The starting design was an 89-residue helical minibinder, set against a largely helical face of a YCII-related domain-containing protein from Actinomycetes.

Target sequence: MYIVLIDYTAPVEEVDYHLADHAKWLDRHFRSGEFLTAGRRTPHSGCVIITRPMPRVKLEAILASDPFRLHRLARHEIVEFGATRTAPELRLVNEALAV

Starting binder: SLIDEALEIIYDHLQRIRRSGGGDGSLDDFMDVVRELFDEIPESEKDDFVELAEGLAMLAKQKDPENADLYQEIYDALEEMGRDFAASQ

The predicted pose of the binder on its target:
């Protein structure tokens, strides 16, 4: 599964101008089930997305279409990890329980 | 999934373009592969497939700017295919 770190590289006003399109992009991938949670990073300017396991190339295709990336407003960083300890709500992503 | 397998085929084809530098007919060859895959994707998933394929073309353009014009042509062809499908629904 993945942690996506988004760091804004543009002024907040420019980021805010594209926020509605970014939110539609998030909603699409929440509805399809690839994204588990997202939120603002604090105390800095950026956000975090936590995703289900998927092929890395699929995640990279999803991120390449992010309006913040298309408009060069943010940088993406991807952290891949195997989830071997999970709360009960997340057992479907637990690699230690996978067959 | 069928989409995940299809995306791997598309990704591999884009990597071959990057290694060989593309050439005459590269767009047509790529789109022949994509159309064959598109026909096999369930109707309810075809929009998702097209959007992910467009994402792979954008990614290829970002990683291999030497072939940027070809990747832009690929993106434009994928977008047109997606619009034609949406209009037919």
């Amino acid at each position: 599964m993945y942690i996506v770190l988004i760091d804004y590289t543009a002024p907040v006003e420019e980021v805010d101008y594209h926020l509605a399109d970014h939110a539609k992009w998030l909603d699409r991938h929440f509805r399809s089930g690839e994204f588990l949670t997202a939120g603002r990073r604090t105390p800095h300017s950026g956000c975090v997305i936590i995703t289900r396991p998927m092929p890395r190339v699929k995640l990279e295709a999803i991120l390449a279409s992010d309006p913040f990336r298309l408009h060069r407003l943010a940088r993406h960083e991807i952290v891949e990890f195997g989830a071997t300890r999970t709360a009960p709500e997340l057992r479907l992503v637990n690699e230690a329980l996978a067959v | 999934s069928l989409i995940d397998e299809a995306l791997e085929i598309i990704y591999d084809h884009l990597q071959r373009i990057r290694r060989s530098g593309g050439g005459d007919g590269s767009l047509d060859d790529f789109m022949d592969v994509v159309r064959e895959l598109f026909d096999e994707i369930p109707e309810s998933e075809k929009d998702d497939f097209v959007e992910l394929a467009e994402g792979l073309a954008m990614l290829a353009k970002q990683k291999d700017p030497e072939n940027a014009d070809l990747y832009q042509e690929i993106y434009d062809a994928l977008e047109e295919m997606g619009r034609d499908f949406a209009a037919s629904q």

Helix 3 of the binder supplied most of the contact. Its L52, L56 and L59 rested against target I62, A61 and E60, respectively. Around them, binder D48 and E51 formed salt bridges with target R28, binder K63 paired with target E60, and binder Q62 hydrogen-bonded to target R69. From helix 1, D4 met target P55 and K58, while Y11 lay against target V57. All structures and binding effects described here were computed, and only experiments could confirm them. Each round compared an edited binder with the current lead, the best design up to that point.

Round 1 made the edit D48→L in helix 3, removing an aspartate that paired with target R28. The modelled interface was about as good as before, and the edit was not kept. The leucine only grazed target R28, H29 and S32, but binder E51 gained a hydrogen bond to H29, which may have offset the lost salt bridge.

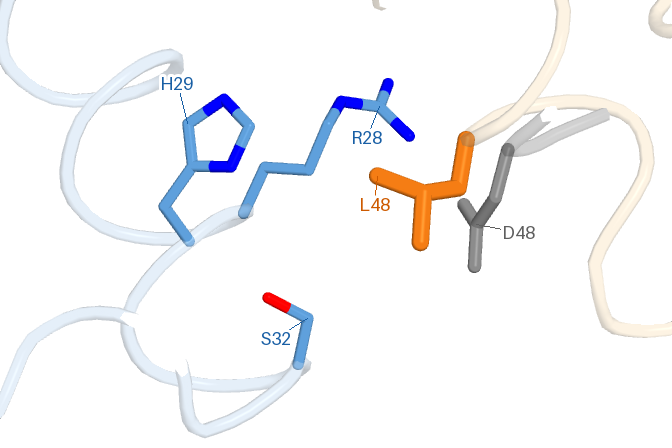
D48→L beside target R28, H29 and S32, with the old side chain gray, the new one orange and target residues blue. Only one of the repeated predictions is pictured each time, with dashes for its possible hydrogen bonds; the text counts only contacts that most of the models share.

In round 2, L7→E replaced a helix 1 leucine that brushed target K58. This was expected to reduce affinity sharply. The variant could not be placed reliably on the target, so no contacts explain the loss, although the site may need a nonpolar side chain despite the nearby lysine.

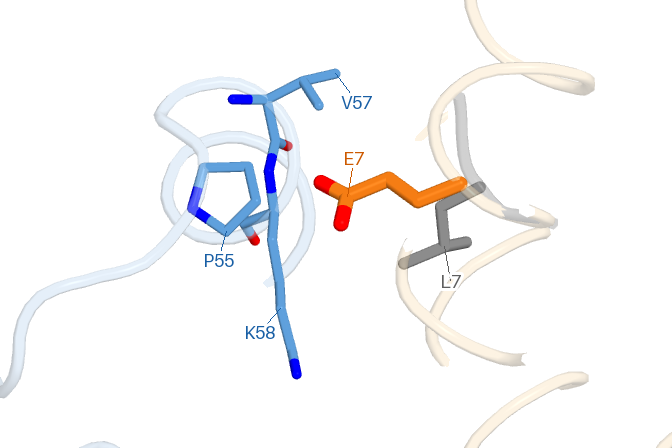
L7→E, laid onto the earlier design's pose, with target P55, V57 and K58.

Round 3 brought M58→L to helix 3, where methionine had scarcely reached target L70. The modelled interface improved greatly, and the variant became the current lead. Leucine settled against target S65 and L70, while binder Q62 gained contact with target A64 and a hydrogen bond to its backbone. The shorter, branched side chain probably let this stretch of helix sit more snugly.

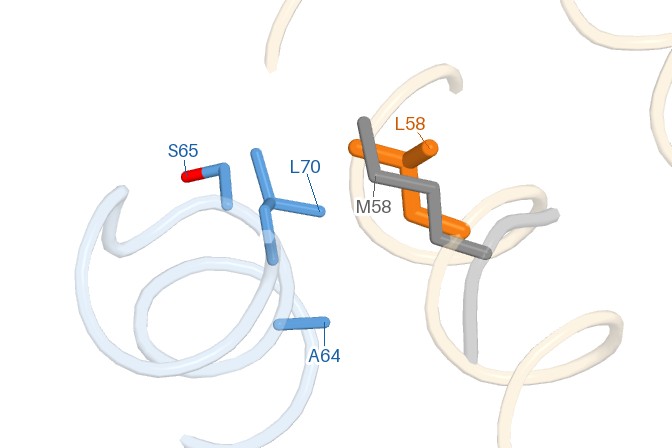
M58→L with target A64, S65 and L70.

Binder D4, which lay against target P55 and formed a salt bridge with target K58, underwent D4→Q in round 4. A large reduction in affinity was predicted. Glutamine still touched P55, but the salt bridge disappeared, as did the contact between binder L7 and K58. The charge pair may have helped hold helix 1 in place.

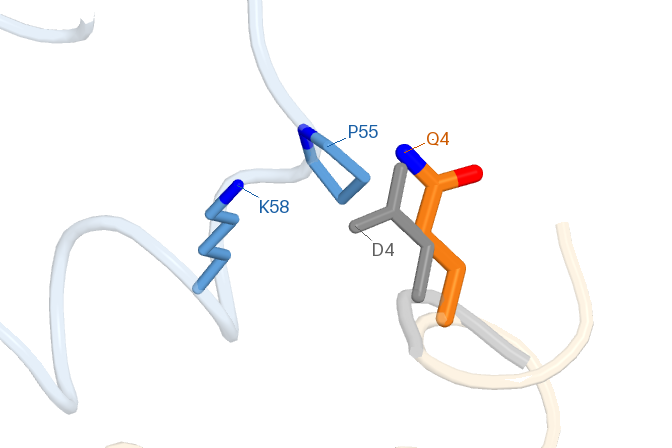
D4→Q beside target P55 and K58.

Round 5 introduced E8→W at a helix 1 glutamate that leaned on target V57. The modelled interface deteriorated severely. Tryptophan touched the same valine and found no new partner. The contacts leave the loss unexplained, though either the added bulk or the missing charge could have mattered.

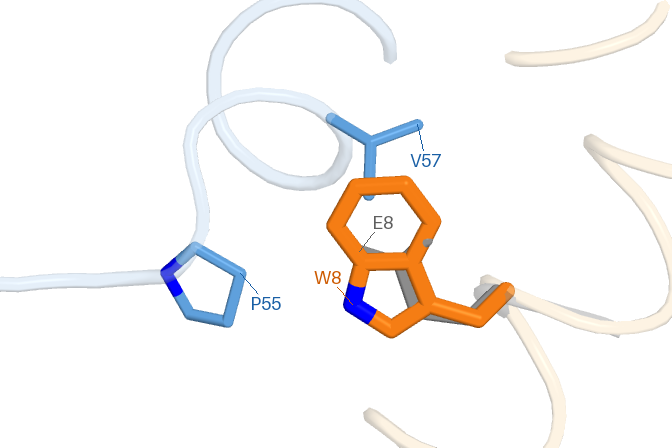
E8→W near target P55 and V57.

In round 6, E51→Y replaced a helix 3 glutamate that lay along target R28 and paired with its charge. The edit was expected to enhance affinity and joined M58→L in the current lead. Tyrosine rested against target R28 and H29 and hydrogen-bonded to the histidine. The salt bridge from binder D48 to R28 reappeared, and binder L56 reached target V57. The ring plausibly covered more surface while leaving D48 to balance the arginine's charge.

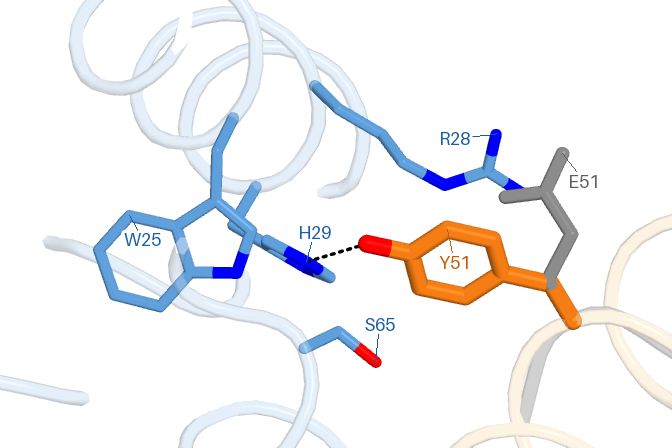
E51→Y among target W25, R28, H29 and S65.

Round 7 tested L59→N, at a helix 3 leucine touching target E60 and A64. Predicted affinity was essentially unchanged, and the leucine stayed. Asparagine kept the A64 contact and hydrogen-bonded to target R69. Binder K63 regained its salt bridge with E60 but also came close to the like charge of R69, so gains and losses may have cancelled.

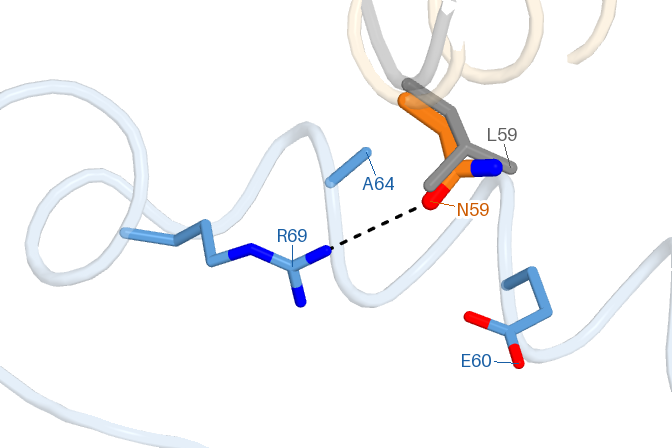
L59→N with target E60, A64 and R69.

Round 8 returned to binder position 58 with L58→N, replacing a leucine that at this stage rested on target L70. The modelled interface improved, and asparagine was carried forward in the current lead. It fitted against target A64 and L70 and hydrogen-bonded to target S65. Being similar in shape to leucine, it apparently preserved the fit while giving the serine a polar partner.

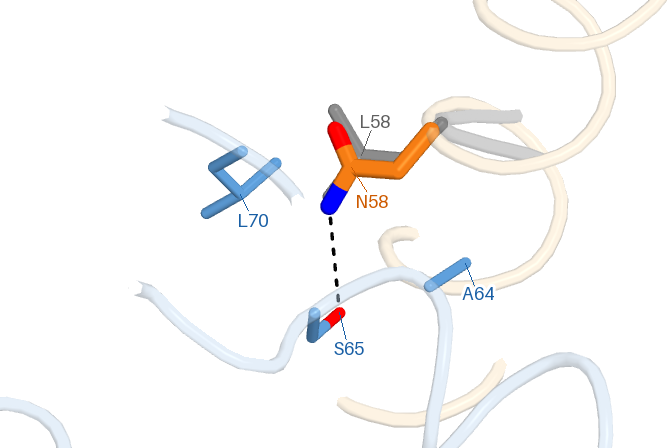
L58→N beside target A64, S65 and L70.

In round 9, L7→F put an aromatic ring where the helix 1 leucine lay against target K58. This was expected to reduce affinity substantially. Phenylalanine reached target V57, K58 and A61, and binder L59 regained a contact with target E60 that had lapsed in round 8. However, binder D4 lost its packing against target P55, and binder E8 and L56 lost theirs against V57. The ring seemed to win its contacts by displacing its neighbours.

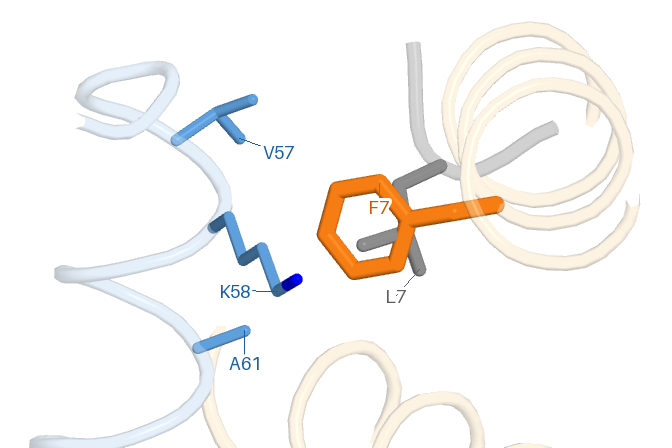
L7→F with target V57, K58 and A61.

Round 10 made the edit Q62→D in helix 3. The glutamine had touched target A64 and hydrogen-bonded both to its backbone and to target R69. With aspartate, the modelled interface deteriorated. A salt bridge to R69 formed, but the interactions with A64 vanished, probably because aspartate is shorter and lacks the amide that donates a hydrogen bond to a backbone carbonyl.

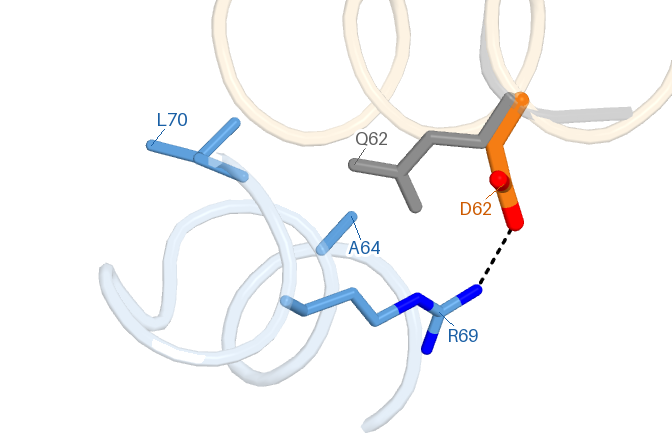
Q62→D near target A64, R69 and L70.

In round 11, N58→A trimmed the binder asparagine that contacted target A64 and L70 and bonded to target S65. Expected affinity fell. Alanine made only glancing contact with A64 and L70 and offered no hydrogen bond, although binder L59 again met target E60. The position appeared to reward a close-fitting, medium-sized side chain, preferably one able to engage the serine.

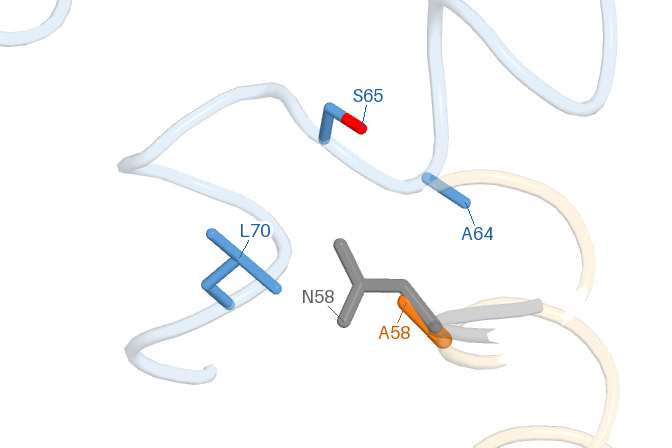
N58→A with target A64, S65 and L70.

Round 12 lengthened a helix 3 acid through D47→E, where aspartate had only skimmed target R28. The modelled interface neither improved nor deteriorated appreciably, and the current lead stood. Glutamate touched R28 just as lightly, suggesting a position at the fringe of the site.

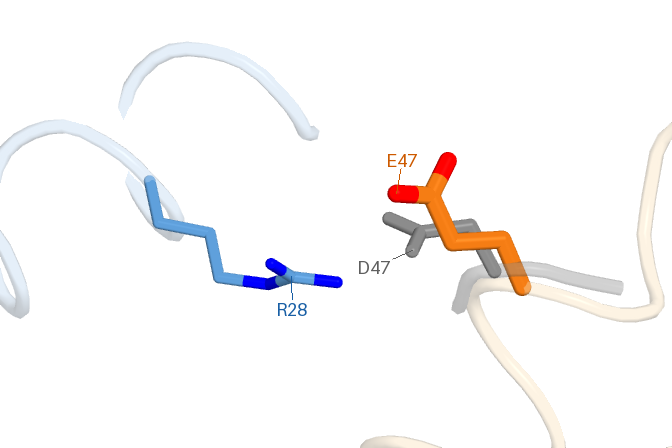
D47→E beside target R28.

Round 13 repeated L7→E, now in a binder carrying Y51 and N58, whose leucine sat against target K58. Again the edit was expected to reduce affinity steeply, and again no dependable bound arrangement emerged. Taken with the phenylalanine result, this suggested that the position needed both nonpolar character and moderate size.

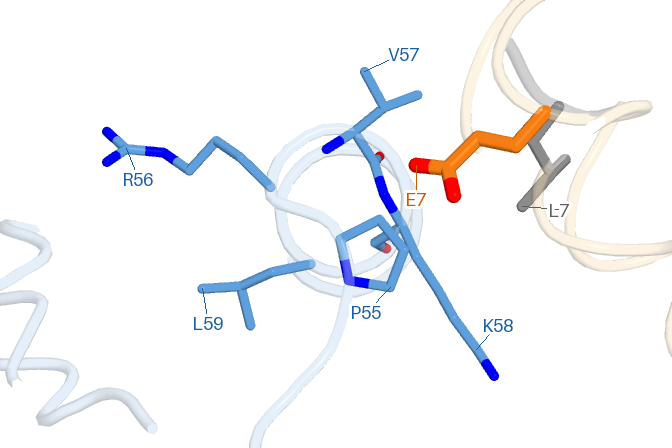
L7→E, superimposed on the earlier design's pose, with target P55, R56, V57, K58 and L59.

In round 14, Y11→F removed the hydroxyl from the helix 1 tyrosine lying on target V57. Predicted affinity held roughly steady, and tyrosine was retained. Phenylalanine kept the valine contact, while binder L59 picked up target E60. The hydroxyl therefore seemed to contribute little.

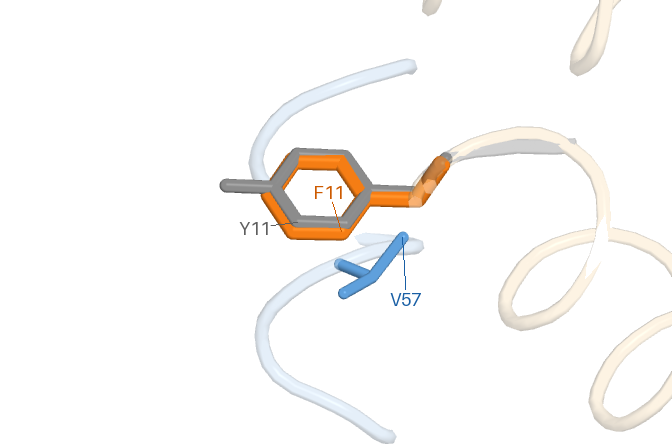
Y11→F against target V57.

Round 15 applied Q62→Y to the binder glutamine that linked the target's A64 backbone and R69. The modelled interface deteriorated. Tyrosine spread across target A64, R69 and L70 and hydrogen-bonded to the backbones of R69 and L70. Yet the bond to A64 was gone, along with that between binder N58 and target S65. As with aspartate, new interactions apparently failed to replace those that glutamine had supported.

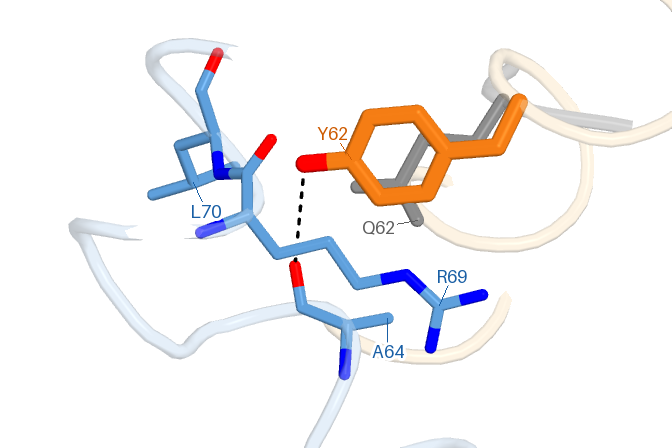
Q62→Y with target A64, R69 and L70.

Round 16 placed V33→L in helix 2, where valine had no consistent contact with the target. Little change in affinity was expected, and the edit was set aside. Leucine likewise stayed clear of the interface, which probably explained the indifference.

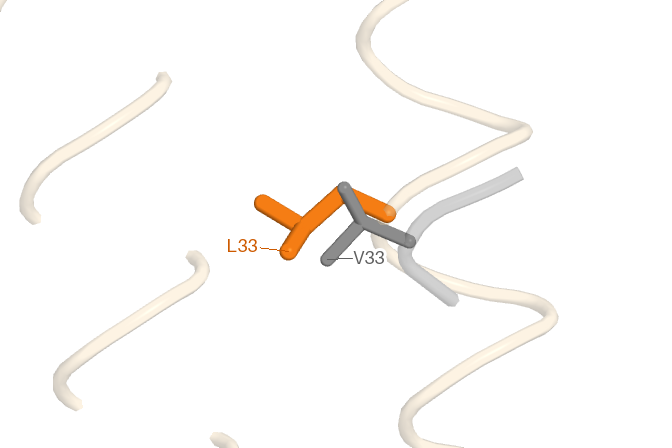
V33→L, with no target residue close enough to be drawn.

The best design overall was the one from round 8, which differed from the start by E51→Y and M58→N, the latter by way of leucine. Its interface was predicted with confidence, and together the edits were expected to enhance affinity greatly.

Final binder: SLIDEALEIIYDHLQRIRRSGGGDGSLDDFMDVVRELFDEIPESEKDDFVYLAEGLANLAKQKDPENADLYQEIYDALEEMGRDFAASQ

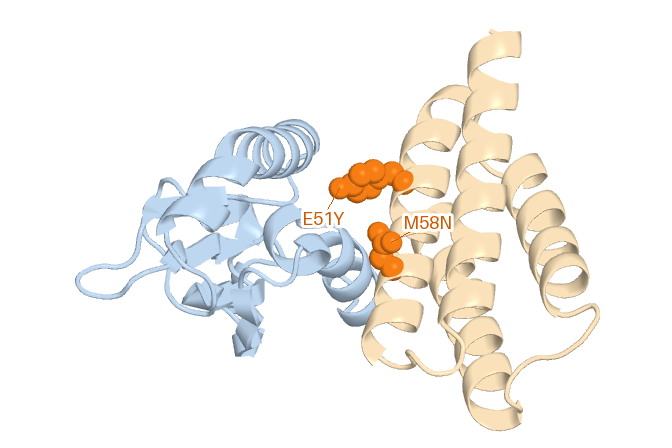
The whole final complex, with the target pale blue, the binder pale orange and the side chains that differ from the start as orange spheres.

Against this target, the predictions favored a helix 3 that combined nonpolar packing with well-placed hydrogen bonds. Binder L52 and L56, which were never varied, covered target V57, K58, A61 and I62. On one side, tyrosine at binder position 51 suited target R28 and H29. On the other, asparagine at position 58 best matched target A64, S65 and L70, and glutamine at position 62 joined the A64 backbone to target R69. In helix 1, facing target P55, V57 and K58, the predictions preferred leucine at position 7 and acids at positions 4 and 8, although the D4 salt bridge was not evident in the final model.

Binder positions 11, 33, 47, 48 and 59 tolerated the substitutions tried, without clear gain. The predictions argued against neutralizing binder D4, putting an acid at position 7 or 62, shrinking position 58 to alanine, or placing large rings at positions 7, 8 or 62, even where the ring itself touched more of the target.